Biochemist: The target is the putative bacterial export-related chaperone CsaA: MFCSGRRPTAPGGGMQTISWNEFELVELRTGTVLDVQEFPQARTPAYIITVDFGDEIGVKKTSARVTHLYSRESLVGRQVLGVVNFPPRQIGPVRSEFLLTGFVQGDGSVVLAVPERPVANGLKLA

The starting nanobody, numbered sequentially along its chain, is: QVQLVESGGGLVQTGDSLRLSCAASGRISDKYDMGWFRQAPGKERELVAAIDLYDGSTYYADFAKGRFTISRDNAKNMLYLRMSSLKPEDTAVYYCAAFDSDPDSGNPGGKEYWGQGTQVTVSS

Here is the predicted structure of the unmutated complex.
């Protein structure tokens, strides 16, 4: 039962290992922010973010809690790293289509994970 | 496990009113929104109206404002959509849903629940 959709928490806090195939299943891809909109229905402050992941993957929309450190203007044109192969999820009025990756800090703010230099959209993280 | 079952659809005339009902067969956490979506033939499913289960606040699609009212009966575990001044363009399958309202969820394993839908047809 626990194996069908949830991983058990290891006793003692040890980190579970994964296989190479498990790593490859995650489609982490580079993209460029096209548009950022206010998300007033969100229970916590958030933006609706539209990202171009290149010709193969296309344009995707998500919601993300990145309002603490980023203005809408500072996000447009920025490159980001997203997981594009989760099932879409309904988040309020928004059908969220990817996970925008970042680091949650102690005060709840999020620092985005990004390519260190400009790259093409749609490159898979390896 | 939660099941959502819609009822109250049917064939009506332009200008009529109709009330849709949604029965939930289990406890839905107050971290969820509940709402109504609709899908017309050849179109994408779209939000009609929703209510935040935590604070009771509601939100509506523009086409629904002033004509549709969402409401909830916690004791009966029911969600309602009262539709008035119906138009042919309101013809669609209407779905009840329970879904996340928190962008922080990040958890791809989170559940969202959808009913099987009830047909509403508005004739001229």
């Amino acid at each position: 039962m626990f194996c069908s959709g949830r991983r058990p928490t290891a006793p003692g806090g040890g980190m579970q290992t994964i296989s190479w195939n498990e790593f490859e299943l995650v489609e982490l891809r580079t993209g460029t922010v096209l548009d950022v909109q206010e998300f007033p229905q969100a229970r916590t402050p958030a933006y609706i973010i539209t990202v171009d992941f290149g010709d193969e993957i296309g344009v995707k929309k998500t919601s993300a809690r990145v309002t603490h450190l980023y203005s809408r203007e500072s996000l447009v044109g920025r490159q980001v790293l997203g997981v594009v192969n989760f099932p879409p999820r309904q988040i309020g009025p928004v059908r969220s289509e990817f996970l925008l990756t970042g680091f949650v800090q102690g005060d709840g703010s999020v620092v985005l994970a990004v390519p260190e230099r400009p790259v093409a959209n749609g490159l898979k993280l390896a | 496990q939660v099941q959502l079952v819609e009822s109250g659809g049917g064939l009506v005339q332009t200008g009529d009113s109709l009330r849709l009902s949604c029965a939930a067969s289990g406890r839905i956490s107050d971290k969820y929104d509940m709402g109504w979506f609709r899908q017309a033939p050849g179109k994408e499913r779209e939000l009609v109206a929703a209510i935040d289960l935590y604070d009771g606040s509601t939100y509506y699609a523009d086409f629904a404002k002033g004509r549709f009212t969402i409401s909830r009966d916690n004791a009966k575990n029911m969600l309602y959509l009262r539709m008035s001044s119906l138009k042919p363009e309101d013809t669609a399958v209407y779905y009840c849903a329970a879904f996340d309202s928190d962008p922080d969820s990040g958890n791809p394993g989170g559940k969202e629940y959808w009913g099987q839908g009830t047909q509403v047809t508005v004739s001229s």

Structural biologist: All structures here are computed, not measured, and each change in binding reflects how a structure prediction model rates that variant's interface.

Biochemist: What happens with K31E+S101W+D104E+E112Y?

Structural biologist: K31 in the binder's CDR1 grazes target R43. In CDR3, S101 hydrogen-bonds to target R43, D104 salt-bridges to R65, and E112 pairs with R95 and bonds to the Q90 backbone. Computed binding goes down sharply, and no reliable pose emerges. Tyrosine cannot replace E112's charge, a plausible cost, though four simultaneous mutations obscure the cause.

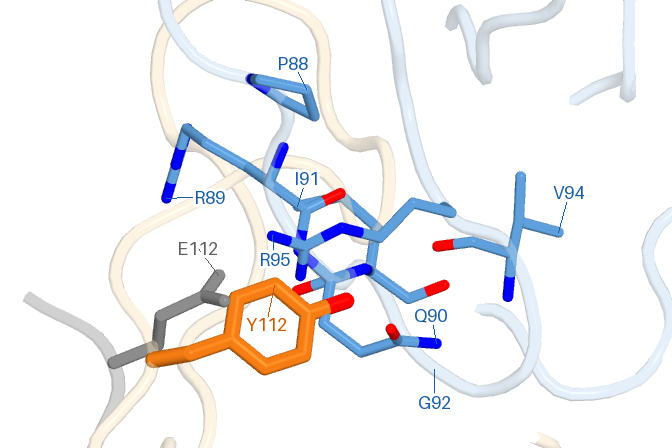
E112Y near target R89, Q90 and R95, with the old side chain gray, the new one orange and target residues blue. Each close-up shows one of several predicted models, with close polar atoms joined by dashes; a bond that most other predictions lack is treated as absent in the text.

Biochemist: How about D33I+L53F+D100N+G106N?

Structural biologist: Binder D100 salt-bridges to target R89, rests against I91 and makes a backbone hydrogen bond with G92. D33 brushes target R43 and G92, G106 brushes R89 and L99, and L53 has no stable partner. The predicted effect is strongly negative. The binder cannot be placed with confidence, perhaps because two acids disappear opposite an arginine-rich surface.

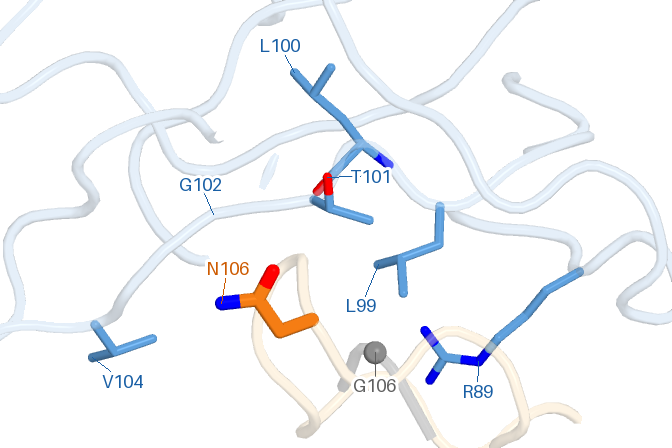
G106N beside target R89, L99 and V104.

Biochemist: And F99S+D100V+D104E+E112N, all in CDR3?

Structural biologist: Binder F99 lies against target Q90 and G92, while the three acids pair with R89, R65 and R95, respectively. This candidate is far inferior by the score and has no dependable pose. Removing a ring and two charges probably sacrifices both packing and attraction.

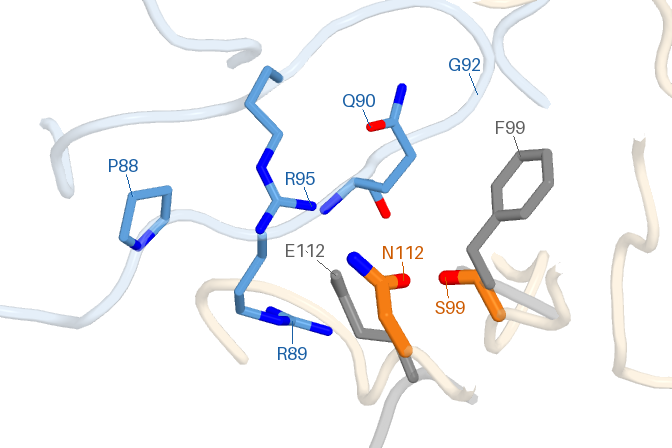
E112N and F99S near target Q90, G92 and R95.

Biochemist: What does D52H+F99W do?

Structural biologist: D52 in the binder's CDR2 salt-bridges to target R43, and F99 covers Q90 and G92. The pair is predicted to be highly deleterious. With no trustworthy pose, I cannot separate the lost charge from the added bulk.

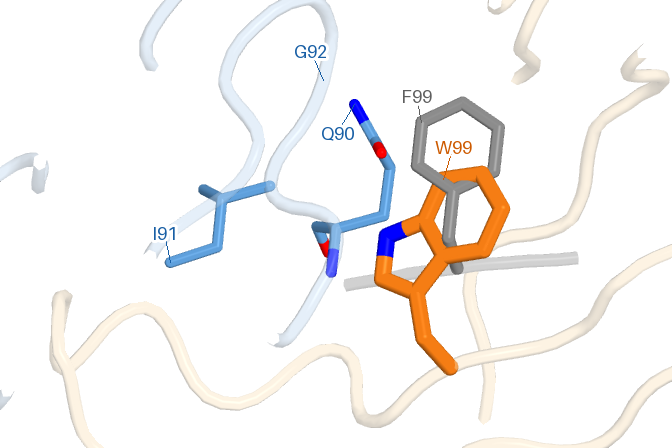
F99W beside target Q90, I91 and G92.

Biochemist: What about D100K+D104E+S105L+P108A?

Structural biologist: Binder D100 and D104 pair with target R89 and R65, P108 skims R89, and S105 makes no lasting contact. Computed binding drops steeply, leaving the placement uncertain. Lysine could repel R89, and losing proline could loosen the loop. D104E is again one mutation among several, so its own effect is unknown.

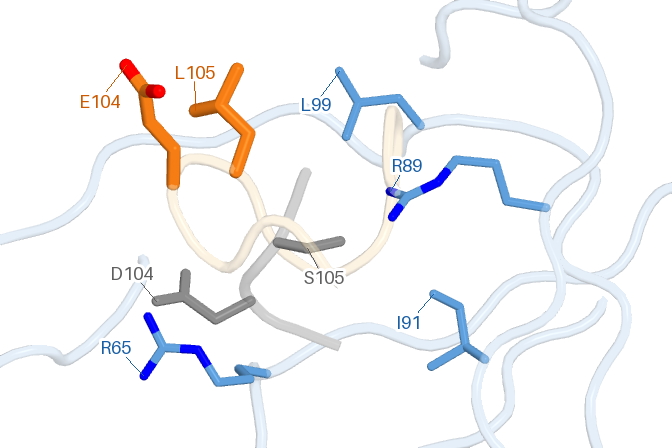
S105L and D104E near target R65, R89 and L99.

Biochemist: And Y54F+D102V?

Structural biologist: Binder Y54 leans on target R43, and D102 hydrogen-bonds to T44. The candidate is much inferior by the score, without a credible pose. Both mutations strip polar groups beside a polar target loop, and valine's side chain cannot bond to T44, which may explain it.

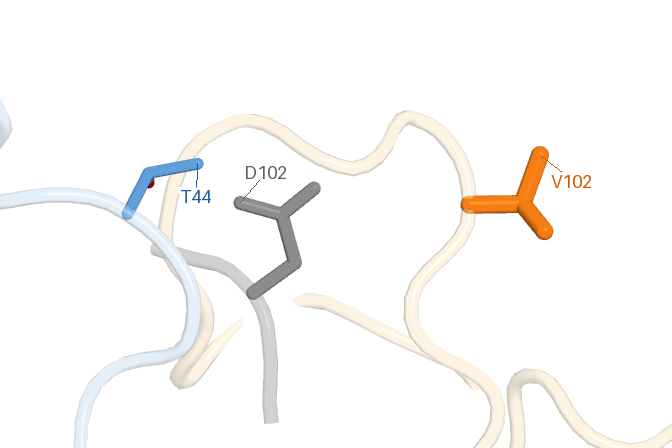
D102V beside target T44.

Biochemist: How does D52H+Y54S+S101G+S105F fare?

Structural biologist: The binder's D52, Y54 and S101 all engage target R43, through a salt bridge, packing and a hydrogen bond, respectively. S105 has no regular partner. Computed binding goes up, and this becomes the running best. F105 now nestles against target T101, G102, V104 and V110. H52 packs against R43 and hydrogen-bonds to it, while S54 and G101 make only glancing contacts. Elsewhere, binder D102 gains a salt bridge to R43, P103 meets R65, and W114 meets Q90. Burying the new ring on a largely nonpolar patch plausibly helps, but no mutation is tested alone.

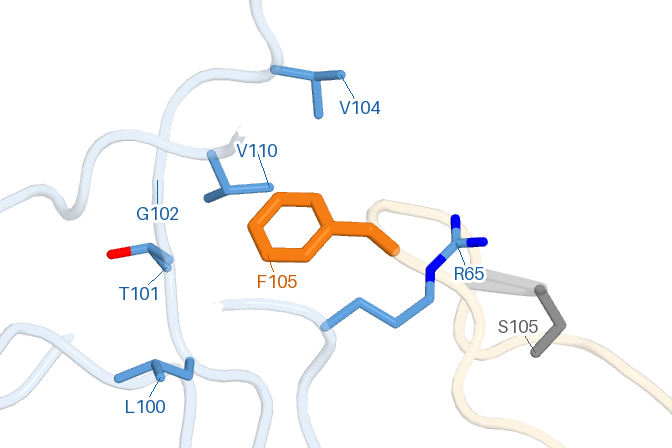
S105F near target T101, G102, V104 and V110.

Biochemist: With those four mutations carried forward, what about Y59V+N107S+P108G+E112D?

Structural biologist: Binder Y59 rests on target Q41. N107 and P108 make backbone-mediated hydrogen bonds to R89, P108 also touches F86, and E112 holds Q90 and R95. The predicted effect is heavily negative, with no convincing pose. Aspartate keeps the charge but may fall short of R95, and glycine may leave the loop too flexible.

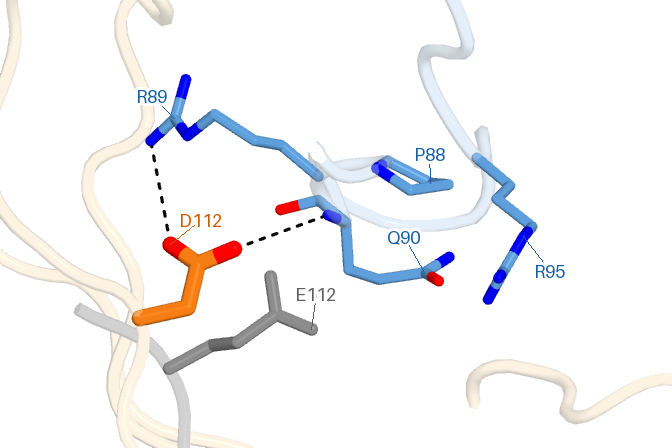
E112D near target R89, Q90 and R95.

Biochemist: And H52V+F99W+G101D+F105S?

Structural biologist: Binder H52 bonds to target R43, F99 lies on Q90 and G92, G101 lightly touches the R43 and I91 region, and F105 covers the V104 and V110 patch. Computed binding falls a long way, and the pose is unresolved. Giving up both the histidine's hydrogen bond and the ring at 105 is a likely reason.

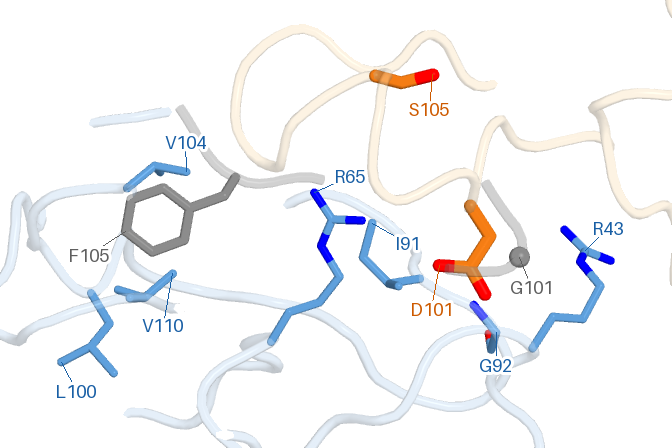
F105S and G101D near target R43, I91, V104 and V110.

Biochemist: What comes of F99W+F105Y?

Structural biologist: Binder F99 sits against target Q90 and G92, and F105 against T101, G102, V104 and V110. This candidate is superior by the score and takes over as the running best. W99 adds contact with target I91. Y105 occupies a different site, among target F86, R89, F98 and L99, and hydrogen-bonds to the P87 backbone. Binder P103 gains a backbone bond to S63 and D104 packs against R65, although the D33 and H52 polar bonds to R43 and D100's packing on I91 are lost. Tyrosine may suit this site by offering both a ring and a hydroxyl. F99W also appears in two poorly rated candidates, so its value may depend on its neighbours.

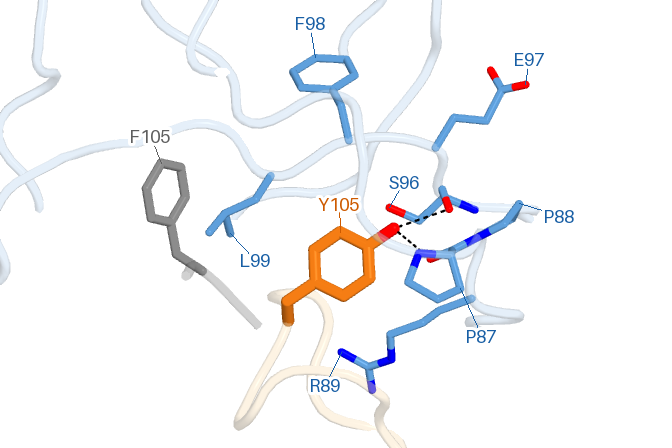
F105Y near target P87, R89, F98 and L99.

Biochemist: Building on that pair, what about Y105D+G110W?

Structural biologist: Binder Y105 fills the site by target F86 and F98, while G110 just reaches R89. These mutations are predicted to be very deleterious. D105 merely grazes target R65, and W110 finds no consistent partner. Binder H52 loses its bond to the Q41 backbone, and P103 loses A46 and S63. A small acid probably cannot replace the ring's nonpolar packing, even with arginines nearby.

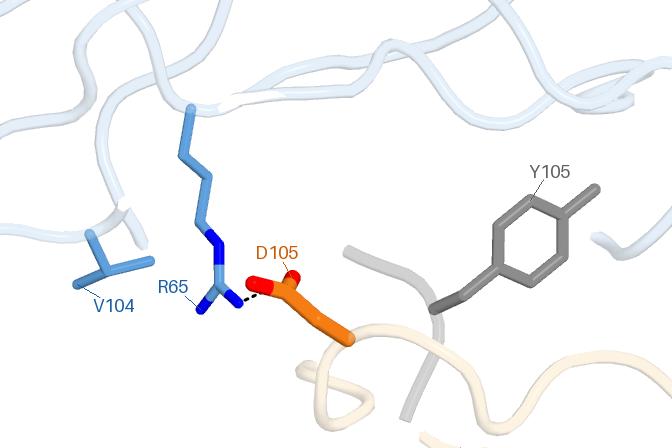
Y105D near target R65 and V104.

Biochemist: How about S54T+Y59D+G101K+G106H?

Structural biologist: Binder Y59 lies against target Q41, S54 and G101 skim R43, and G106 skims R89. The result is far inferior by the score. In a shifted pose, D59 salt-bridges to target R43, K101 packs against R43, H106 meets V104, and T54 has no stable contact. The H52 bond to Q41 and P103's hold on A46 and S63 disappear. The new contacts apparently fail to repay that disruption.

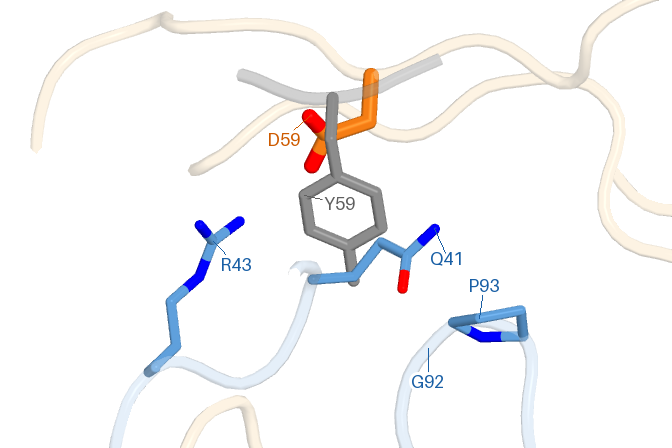
Y59D near target Q41, R43 and P93.

Biochemist: And H52S+S54Y+W99F+Y105W?

Structural biologist: Binder H52 contacts target Q41 and R43, S54 brushes R43, W99 spans Q90 to G92, and Y105 bonds to P87 beside F98. Computed binding goes down greatly, and no pose is secure. Two contact residues shrink and the hydroxyl at 105 vanishes, any of which could contribute.

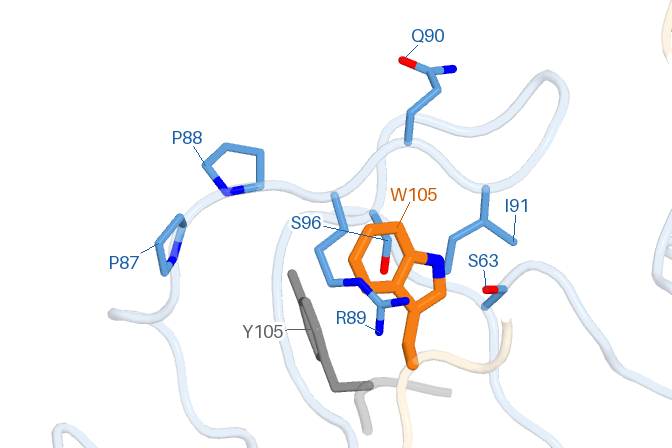
Y105W near target P87, R89 and I91.

Biochemist: What does Y59H+D100G give?

Structural biologist: Binder Y59 packs against target Q41, and D100 by now only grazes R89 and Q90. The predicted effect is negative. H59 keeps the packing and adds a hydrogen bond to Q41, while G100 has no persistent contact. The pose moves: binder D33 pairs with R43 and D102 reaches S63 and I91, but P103 leaves A46, S63 and R65. D100 may help shape the loop despite touching so little, though this pair cannot establish that.

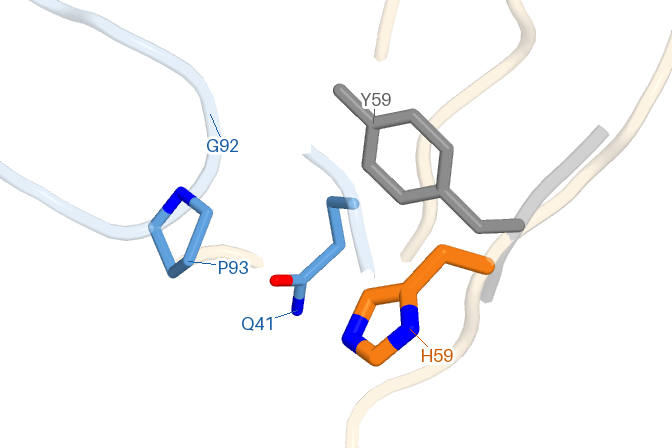
Y59H beside target Q41, G92 and P93.

Biochemist: What about K31Q+Y59L?

Structural biologist: Binder K31 makes slight contact with target R43, and Y59 rests on Q41. The candidate is inferior by the score, by a wide margin. Q31 gains a backbone hydrogen bond to R43 and L59 still packs against Q41, while binder H52 loses its bond to Q41. These modest changes do not explain so large a drop.

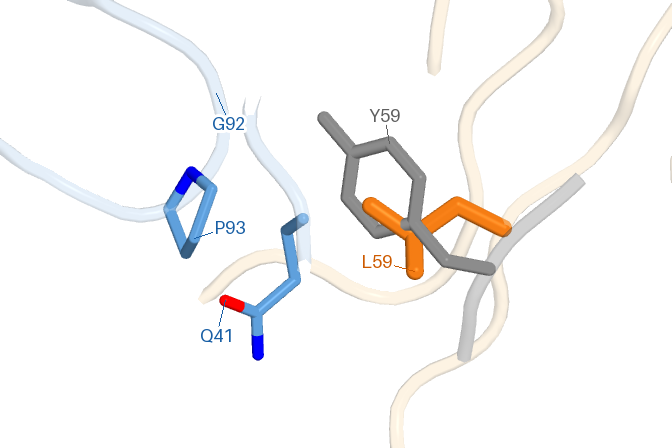
Y59L beside target Q41, G92 and P93.

Biochemist: And H52Q+Y105W?

Structural biologist: Binder H52 bonds to the target's Q41 backbone and leans on R43, while Y105 sits among F86, R89, F98 and L99 and bonds to P87. The mutations are predicted to be strongly deleterious. Q52 preserves both histidine contacts, but the pose shifts and W105 lands on target A64, R65, V66, V104 and V110. Despite new contacts with R43, binder W99 loses I91, and P103 loses A46 and S63. Tryptophan may fit tyrosine's site poorly, although the change at 52 could also matter.

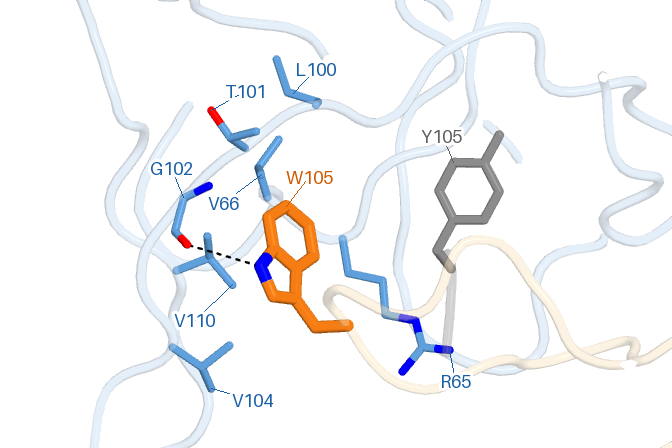
Y105W near target R65, V66, V104 and V110.

Biochemist: Which design is best overall?

Structural biologist: The one carrying D52H+Y54S+F99W+S101G+S105Y, which is far superior to the start by the score and has a moderately confident predicted interface: QVQLVESGGGLVQTGDSLRLSCAASGRISDKYDMGWFRQAPGKERELVAAIHLSDGSTYYADFAKGRFTISRDNAKNMLYLRMSSLKPEDTAVYYCAAWDGDPDYGNPGGKEYWGQGTQVTVSS

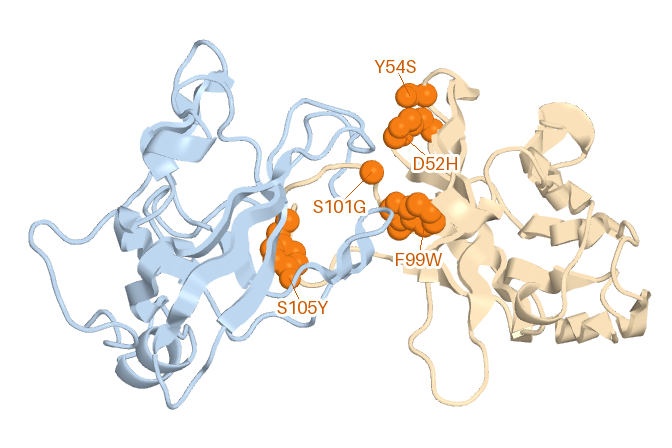
The final complex, with the target pale blue, the binder pale orange and side chains that differ from the start as orange spheres.

Biochemist: So what does this target want from a binder?

Structural biologist: The predictions favor a CDR3 that combines rings with well-placed acids. Tyrosine at binder 105 packs among target F86, R89, F98 and L99 and bonds to P87, while tryptophan at 99 covers Q90 to G92. D104 and E112 answer target R65 and R95. Prolines supply compact packing, P103 against A42, A46 and R65, and P108 against F86. In CDR2, they favor histidine at 52 beside target Q41 and R43, tyrosine at 59 on Q41, and a small residue at 54, along with glycine at 101 in CDR3. The framework's F37 and W114 on Q90, and L47 on P93, complete the interface.

They disfavor combinations that replace Y105 or Y59, alter the acids at 104 or 112, or dislodge P103 from A46 and S63, even when a new salt bridge appears elsewhere. Since every candidate changes several residues, these preferences are inferences about combinations rather than proven rules for single positions.